User: The site on this bacterial DUF2442 domain-containing protein mixes acidic side chains with aromatic rings, methionines and lysines. How can an antibody Fv satisfy those charges while covering the nonpolar surface?

Target: MVVSIEKADYKGEYVINLRFSDGLERNIDFRSFLQSAKNPMTKKYLDKELFKTFTIDYGDLIWNDYEMCFPVWDLHEGRI

Starting Fv: VH: QITLKESGPTLVKPTQTLTLTCTVSGFELRRSNIHWIRQPPGKALEWLGVIRPKGRKIYNAAFMSRLTITKDNSKNQVVLTMNNMDPVDTATYYCARMVGFSYAFDYWGQGTLVTVSS VL: DIQMTQSPSSLSASVGDRVTITCKASQDIEVLVAWYQQKPGKAPKLLIYDNDTLHTGVPDRFSGSGYGTDFTFTISSLQPEDIATYFCQQTQSYYGTFGQGTKLEIK

Predicted complex (target, then binder):
């Protein structure tokens, strides 16, 4: 099964609503992931203005040209 | 199943241009940062440059006047071009992948020794 | 540029010994250091990243510690197969800055 992300909408704080190619919509909260990260190049996304710079490229949710990204299926299943 | 492999000439003459190709497998080049790193015999690793997923290139300032990195996502290839080779450029050349949230290099090609000699 | 200075440049030890290699960064890099093993004629192999996290498949006799500018790599009980050159790397930036290496030999 191949799914992609069609749309991503910022919902405040560290929450993004994702719509997948199979019709599923899901809110993903990135707070716990970001707060537990050791690498400052990941932790910098605790800055909400920087966090909001995500884009959808080739069906992927990405920040800064894949500096931060997640497997699409993990997002689909709510695992981060 | 993730592999990188360097290919190209092993002997070049001074002033010639070196062209090396890194062929990747088991992951998508379109989503990856690919780096070139060299190691002169008996010396430390030297970072040369990176090509980012969307094609932005960042080069080590010491080499940027004679270094070009390009890629072709459809061929799974990253190409290093280095002009005006000199005997001091004799080294083993590696391509390597940087993994996501860790900025370490966990997958390396086996390397290719390039000798620059008249 | 962040410089990484390793010591010692070479080291001789016996099987079973505890081996310690240090690396100093020219500026504060928090925990952003990686350690590599390189055997003759081979590419570097990643052992440790983020200072103290073992890469998959790496034996637990390898460890890292430190913070800021001073980092230590330790082999708790040296094995014959650990003969290699070891390098540190700062991982704060996209480009690698590597230590000059420590050649480890069995005496």
């Amino acid at each position: 099964m191949v799914v992609s992300i069609e749309k991503a909408d910022y919902k405040g704080e560290y929450v993004i609503n994702l719509r997948f190619s199979d019709g599923l919509e899901r809110n993903i909260d990135f707070r716990s992931f970001l707060q537990s990260a050791k690498n400052p190049m990941t932790k910098k996304y605790l800055d909400k203005e920087l966090f909001k710079t995500f884009t959808i490229d080739y069906g992927d949710l990405i920040w800064n040209d894949y500096e931060m990204c997640f497997p699409v299926w993990d997002l689909h299943e709510g695992r981060i | 199943q993730i592999t990188l492999k360097e290919s190209g000439p092993t002997l070049v003459k001074p002033t010639q241009t070196l062209t090396l190709t890194c062929t990747v497998s088991g992951f998508e080049l379109r989503r990856s940062n690919i780096h070139w790193i060299r190691q002169p015999p008996g010396k430390a690793l030297e970072w040369l440059g990176v090509i980012r997923p969307k094609g932005r290139k960042i080069y080590n300032a010491a080499f940027m006047s004679r270094l070009t990195i390009t890629k072709d996502n459809s061929k799974n290839q990253v190409v290093l071009t280095m002009n005006n080779m000199d005997p001091v450029d004799t080294a083993t050349y590696y391509c390597a992948r940087m993994v996501g949230f860790s900025y370490a290099f966990d997958y390396w090609g086996q390397g290719t020794l390039v000798t620059v000699s008249s | 540029d962040i410089q990484m200075t390793q010591s010692p440049s070479s080291l001789s030890a016996s099987v079973g010994d505890r081996v310690t290699i240090t690396c100093k960064a020219s500026q504060d890099i928090e925990v952003l250091v990686a350690w590599y093993q390189q055997k003759p004629g081979k590419a570097p192999k990643l052992l440790i990243y983020d200072n103290d996290t073992l890469h998959t498949g790496v034996p637990d006799r390898f460890s890292g510690s430190g913070y800021g500018t001073d980092f230590t790599f330790t082999i708790s009980s040296l094995q014959p197969e650990d003969i290699a050159t070891y390098f540190c790397q700062q991982t704060q930036s996209y480009y690698g800055t590597f230590g000059q290496g420590t050649k480890l030999e069995i005496k």

Advisor: The structures and binding effects here are all computed, not measured. Numbering is sequential along each chain; binder residues carry VH or VL, and the rest are the target's. Initially, VH Arg31, Arg52 and Lys54 form salt bridges with target Asp60, Asp65 and Asp57, respectively, while VH Phe101 lies against Phe33, Met68 and Phe70.

User: Is it worth changing VH Arg30 to Phe, VH Pro53 to Ile and VH Tyr103 to Asn?

Advisor: Probably not; binding is predicted to fall sharply. The original residues touch Tyr58, Asp65/Tyr66 and Asn39/Met41, respectively. The variant has no reliable pose, and no single substitution can be blamed.

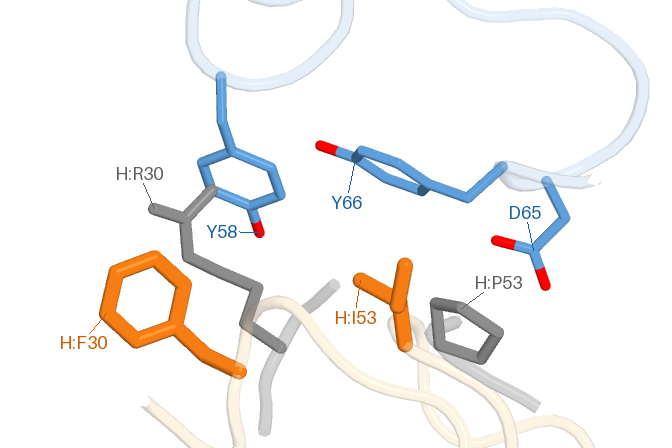
VH Pro53 to Ile and VH Arg30 to Phe overlaid on the earlier pose, with old side chains gray, new ones orange, and target Tyr58, Asp65 and Tyr66 blue. In every panel, a dashed line is a polar contact in that particular model; the text goes by what most predictions agree on, which may be fewer bonds.

User: Would VH Arg30 to Met, VH Pro53 to Tyr and VH Lys54 to His loosen or tighten the grip?

Advisor: Loosen it greatly, by prediction. The new contacts are uncertain, but a mostly neutral histidine would poorly replace the salt bridge from VH Lys54 to Asp57.

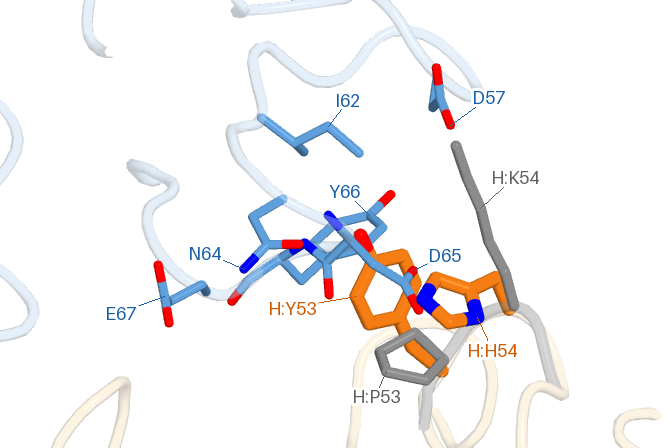
VH Pro53 to Tyr and VH Lys54 to His overlaid on the earlier pose, near Asp57, Asp65 and Tyr66.

User: Does VL Leu32 to Tyr strengthen or weaken the complex?

Advisor: It is predicted to weaken it. Leucine rests against Asn39 and Pro40, where a ring may be too bulky, though no dependable pose confirms that.

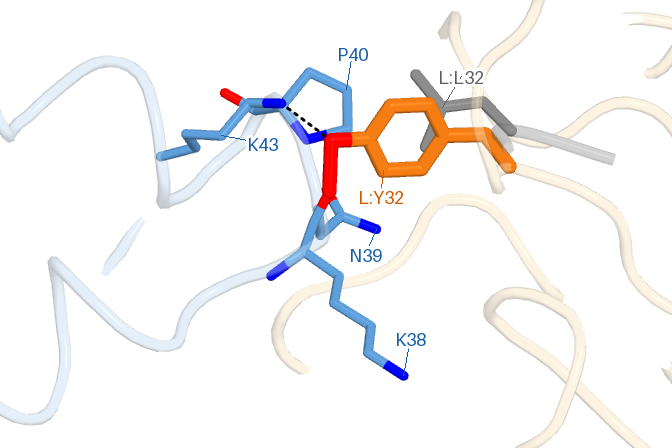
VL Leu32 to Tyr beside Asn39 and Pro40.

User: Is VH Pro53 to Leu worthwhile alone?

Advisor: Probably not; a large loss of binding is predicted. Proline sits against Asp65 and Tyr66. Leucine's placement is uncertain, but this CDR-H2 position may lack room for it.

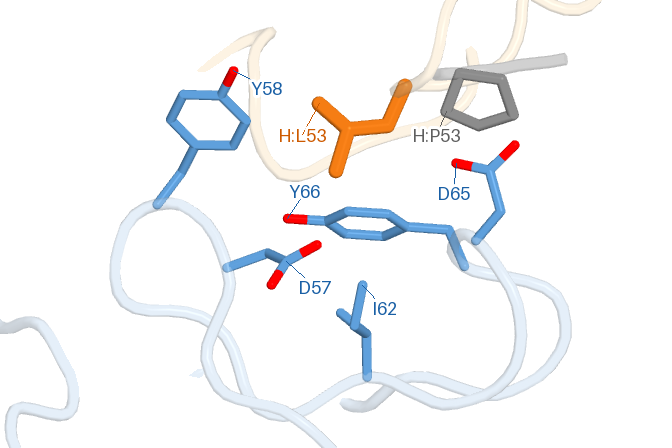
VH Pro53 to Leu near Asp65 and Tyr66.

User: How do VH Phe101 to Trp, VL Leu32 to Phe and VL Thr91 to Asn affect the grip?

Advisor: They weaken it greatly in the prediction. Two packing residues grow, at the Phe33/Phe70 patch and beside Pro40, while the original VL Thr91 only grazes Asn39. Crowding is plausible, but the pose is unresolved.

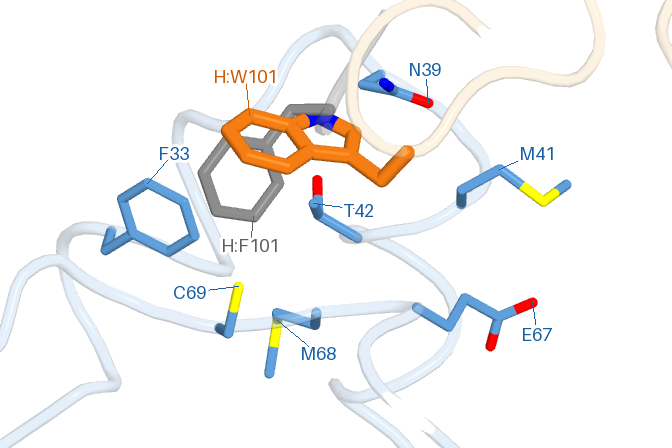
VH Phe101 to Trp near Phe33, Met41 and Met68.

User: Do VH Lys54 to Arg and VL Gln92 to Trp strengthen or weaken the complex?

Advisor: They are predicted to strengthen it, and both enter the best design so far. Arginine keeps the Asp57 salt bridge and backbone hydrogen bond to Asp65, adding packing against Asp57. Tryptophan covers Pro40, whereas glutamine only brushed Met41. VH Arg30 also gains bonds to Asp57, Asp60 and Tyr66. Either substitution could be responsible.

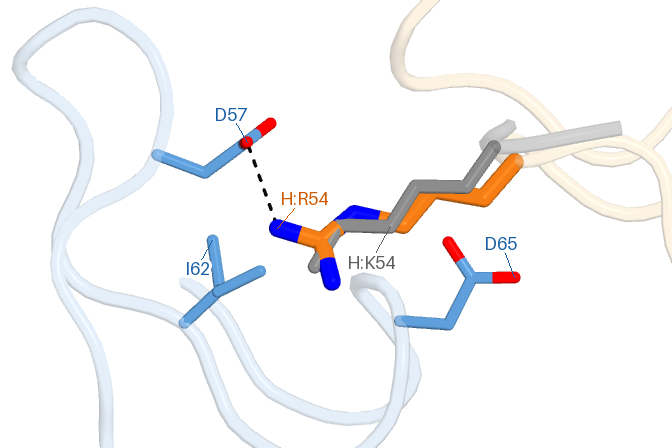
VH Lys54 to Arg with Asp57, Ile62 and Asp65.

User: I'm considering VL Tyr94 to Asn. Worth it?

Advisor: Probably not; predicted binding drops steeply. Tyrosine lies against Met41 and hydrogen-bonds to Glu67. Asparagine is probably too short to do both, although its pose is unreliable.

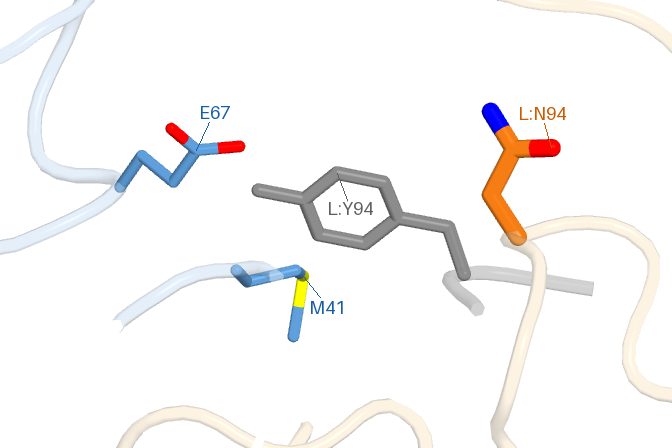
VL Tyr94 to Asn with Met41 and Glu67.

User: Would VH Pro53 to Gly loosen or tighten the grip?

Advisor: Tighten it, by prediction, so glycine is kept. Packing against Asp65 and Tyr66 gives way to a backbone hydrogen bond to Asp65, plausibly because glycine has the NH that proline lacks, without leucine's bulk. VH Asn33 gains a bond to the Tyr66 backbone and VH Arg52 a salt bridge to Glu67, though VH Arg30 loses its recent bonds.

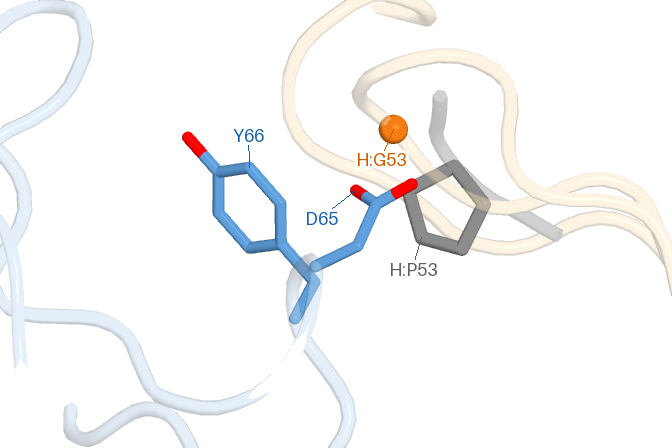
VH Pro53 to Gly beside Asp65 and Tyr66.

User: Do VH Arg54 to Ile and VH Tyr103 to Phe strengthen or weaken the complex?

Advisor: They are expected to weaken it severely. No trustworthy pose emerges, but isoleucine lacks the charge that pairs with Asp57, and phenylalanine lacks a hydroxyl for Thr42.

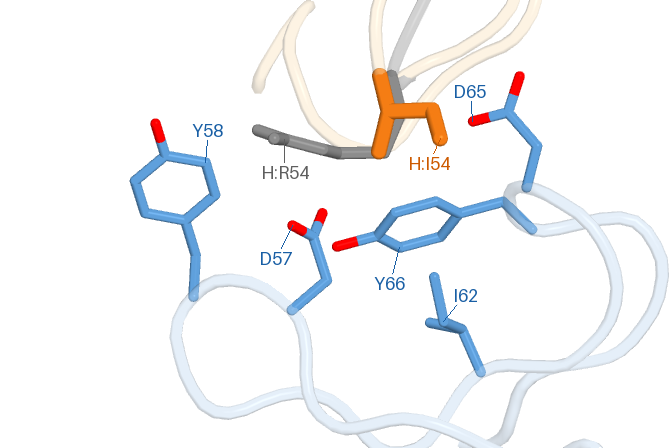
VH Arg54 to Ile near Asp57, Asp65 and Tyr66.

User: Are VH Arg56 to Asn, VH Val99 to Ala and VH Tyr103 to Phe worth making?

Advisor: Probably not; predicted binding falls a long way. Phenylalanine still touches Asn39 and Met41 but loses the Thr42 hydrogen bond. Asparagine trades a bond to Asn64 for one to Asp65, and VH position 99 has no stable contact either way. The missing hydroxyl is a suspect, though not isolated.

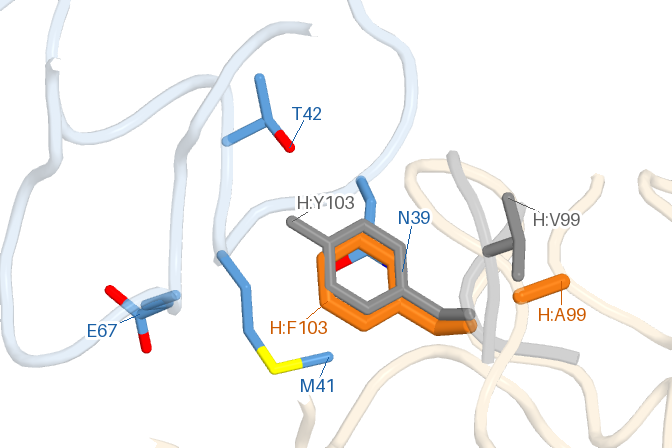
VH Tyr103 to Phe and VH Val99 to Ala, with Asn39, Met41 and Thr42.

User: Would VH Met98 to Leu, VL Ser93 to Asp and VL Tyr94 to Asp loosen or tighten the grip?

Advisor: Neither; the modelled grip is essentially unchanged, and none is kept. VH position 98 has no steady contact, VL position 93 still skims Met41, and VL position 94 loses most of its Met41 packing. This tyrosine already lacks its Glu67 bond here, but the contacts don't fully explain the contrast with asparagine.

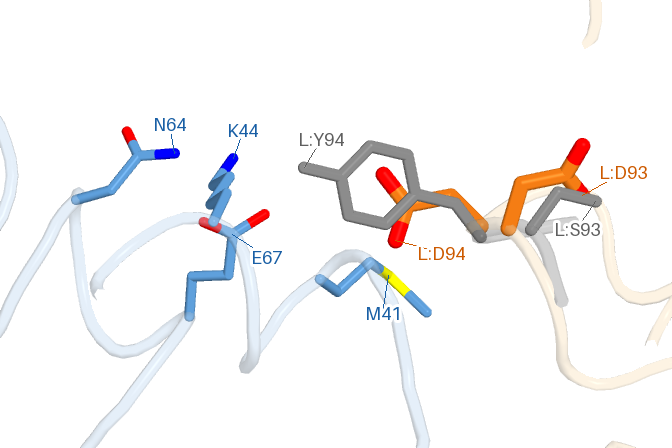
VL Tyr94 to Asp and VL Ser93 to Asp near Met41 and Glu67.

User: Do VH Arg56 to Ser, VL Leu32 to Asn and VL Gly96 to Ala strengthen or weaken the complex?

Advisor: They strengthen it in the prediction, and all three join the best design so far. Serine gives up a bond to Asn64 for another to Asp65. Asparagine adds hydrogen bonds to Asn39 and the Lys38 backbone, where leucine only packed. Alanine makes no lasting contact. VH Arg30 gains bonds to Tyr58, Asp60 and Tyr66, while VH Arg52 loses Glu67. The credit cannot be divided.

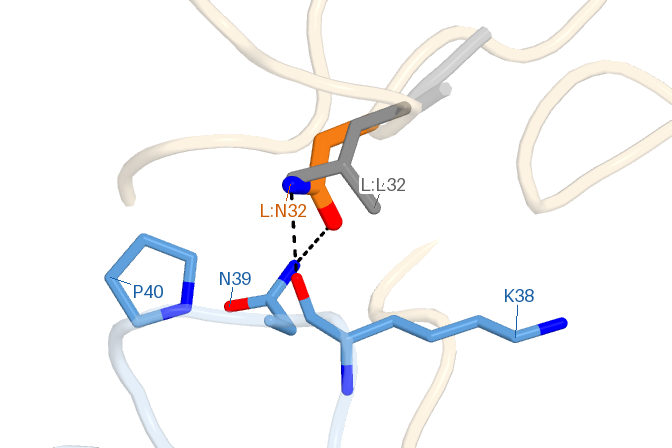
VL Leu32 to Asn with Lys38, Asn39 and Pro40.

User: What about VH Arg31 to Tyr with VH Gly55 to Glu? Worth it?

Advisor: Probably not; binding is predicted to fall. Tyrosine touches Tyr58 and Tyr66 but forfeits the Asp60 salt bridge. Glutamate loses glycine's backbone bond to Asp65 and may repel that carboxylate.

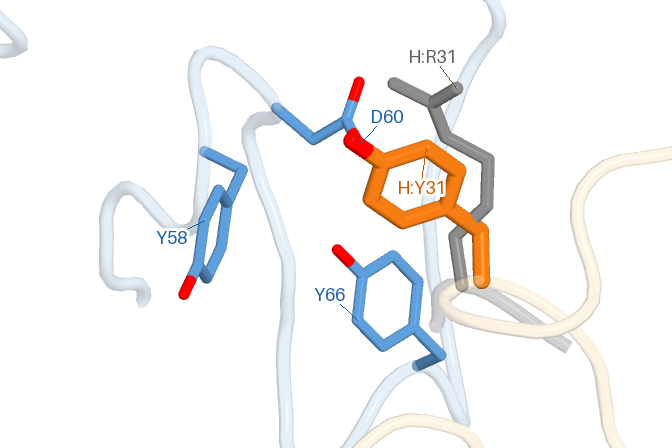
VH Arg31 to Tyr with Tyr58, Asp60 and Tyr66.

User: Would VH Arg54 to Asn loosen or tighten the grip?

Advisor: Loosen it greatly, as modelled. Asparagine still holds Asp65 but loses the Asp57 salt bridge and packing against Ile62 and Tyr66, and VH Arg30 loses its bonds too. Both charge and reach appear important.

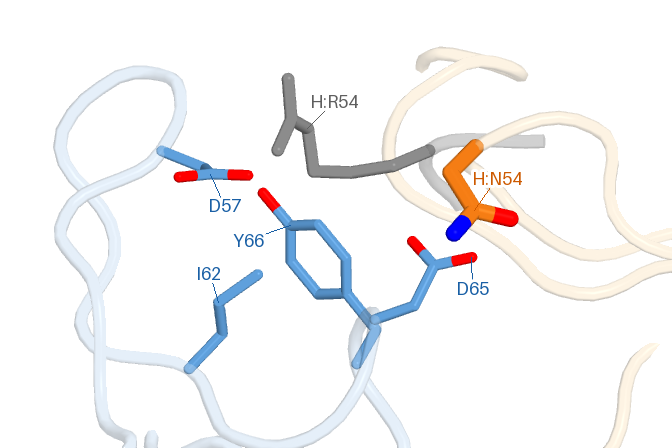
VH Arg54 to Asn with Asp57, Ile62, Asp65 and Tyr66.

User: Does VL Asn32 to Val strengthen or weaken the complex?

Advisor: Neither, by prediction, so asparagine stays. Valine replaces the hydrogen bonds with packing against Asn39 and Pro40, suggesting that compact size matters more here than polarity.

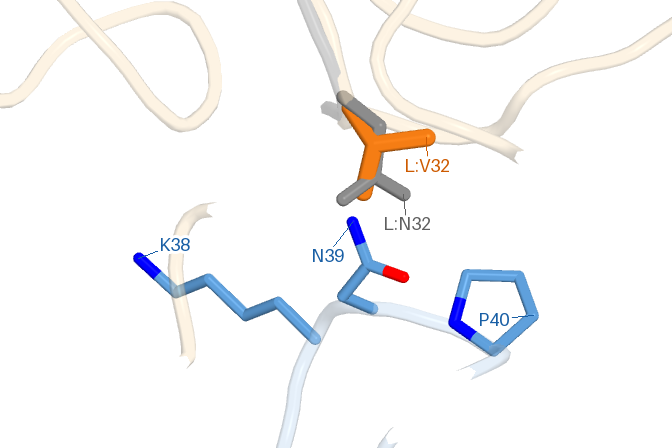
VL Asn32 to Val with Lys38, Asn39 and Pro40.

User: Are VH Ser56 to Asn, VH Phe101 to Tyr and VL Glu30 to Asp worthwhile?

Advisor: Probably not; much weaker binding is expected. Asparagine preserves the Asp65 contacts, but tyrosine leaves Phe33 and Phe70, perhaps because its hydroxyl suits that nonpolar patch poorly. The shorter aspartate touches Lys38 instead of pairing with Lys43. Either loss could matter.

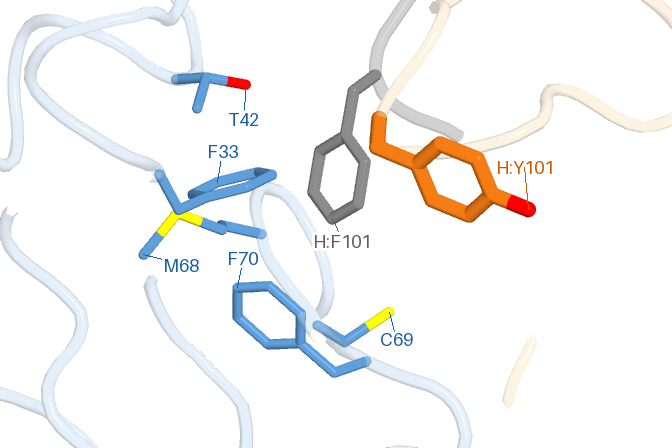
VH Phe101 to Tyr near Phe33, Cys69 and Phe70.

User: Would VL Asn51 to Ala loosen or tighten the grip?

Advisor: Neither; essentially no change is predicted, and it is not adopted. Neither residue consistently reaches the target.

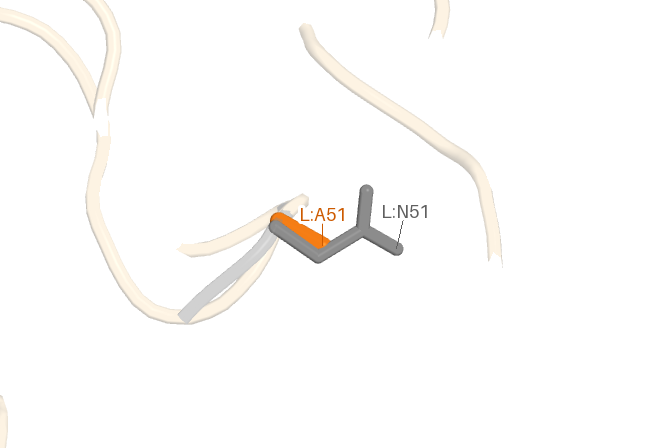
VL Asn51 to Ala, with no target residue close enough to draw.

User: Do VH Ser56 to Ala and VL Ser93 to Tyr strengthen or weaken the complex?

Advisor: They are predicted to weaken it. Alanine keeps the backbone bond to Asp65 but loses the side-chain one, and VH Tyr103 loses its Thr42 bond. The new tyrosine's packing against Met41 apparently does not compensate.

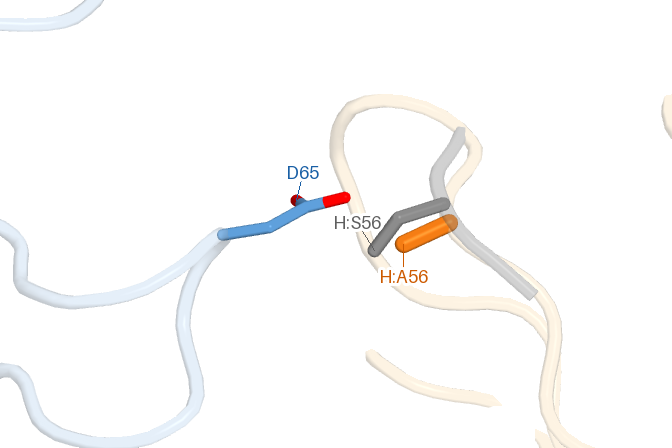
VH Ser56 to Ala beside Asp65.

User: Which design is best overall, and what does this target want?

Advisor: The best design is: VH: QITLKESGPTLVKPTQTLTLTCTVSGFELRRSNIHWIRQPPGKALEWLGVIRGRGSKIYNAAFMSRLTITKDNSKNQVVLTMNNMDPVDTATYYCARMVGFSYAFDYWGQGTLVTVSS VL: DIQMTQSPSSLSASVGDRVTITCKASQDIEVNVAWYQQKPGKAPKLLIYDNDTLHTGVPDRFSGSGYGTDFTFTISSLQPEDIATYFCQQTWSYYATFGQGTKLEIK

It carries VH Pro53 to Gly, Lys54 to Arg and Arg56 to Ser, plus VL Leu32 to Asn, Gln92 to Trp and Gly96 to Ala. Its predicted binding is far better than the start's, with a confidently modelled interface.

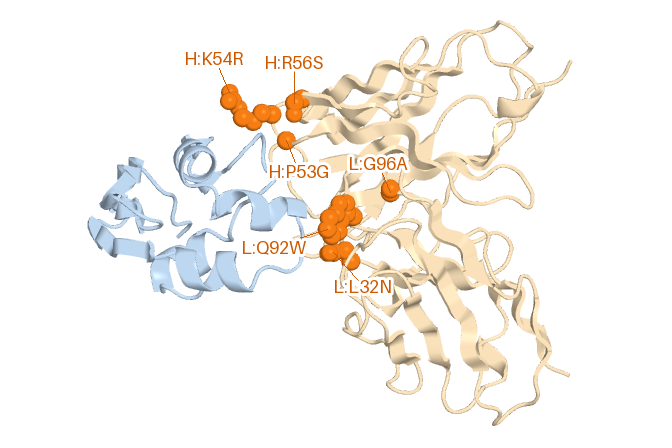
The final complex, with the target pale blue, the binder pale orange and side chains that differ from the start as orange spheres.

The predictions favor positive charge facing the acidic strand residues: VH Arg54 at Asp57, and VH Arg30 and VH Arg31 at Asp60. Around Asp65 they favor backbone hydrogen bonds from small residues, VH Gly53, Gly55 and Ser56, with serine adding its hydroxyl.

Aromatic residues cover the nonpolar surface: VH Phe101 on Phe33 and Phe70, VL Trp92 on Pro40, and VH Tyr103 and VL Tyr94 on Met41, with hydrogen bonds to Thr42 and Glu67. VL position 32 suits a compact asparagine or valine.

Single substitutions argue against bulk at VH position 53, a short neutral residue at VH position 54, tyrosine at VL position 32 and asparagine at VL position 94. Combined substitutions suggest, less firmly, avoiding an acid at VH position 55, a larger or more polar ring at VH position 101, and loss of the VH Tyr103 hydroxyl.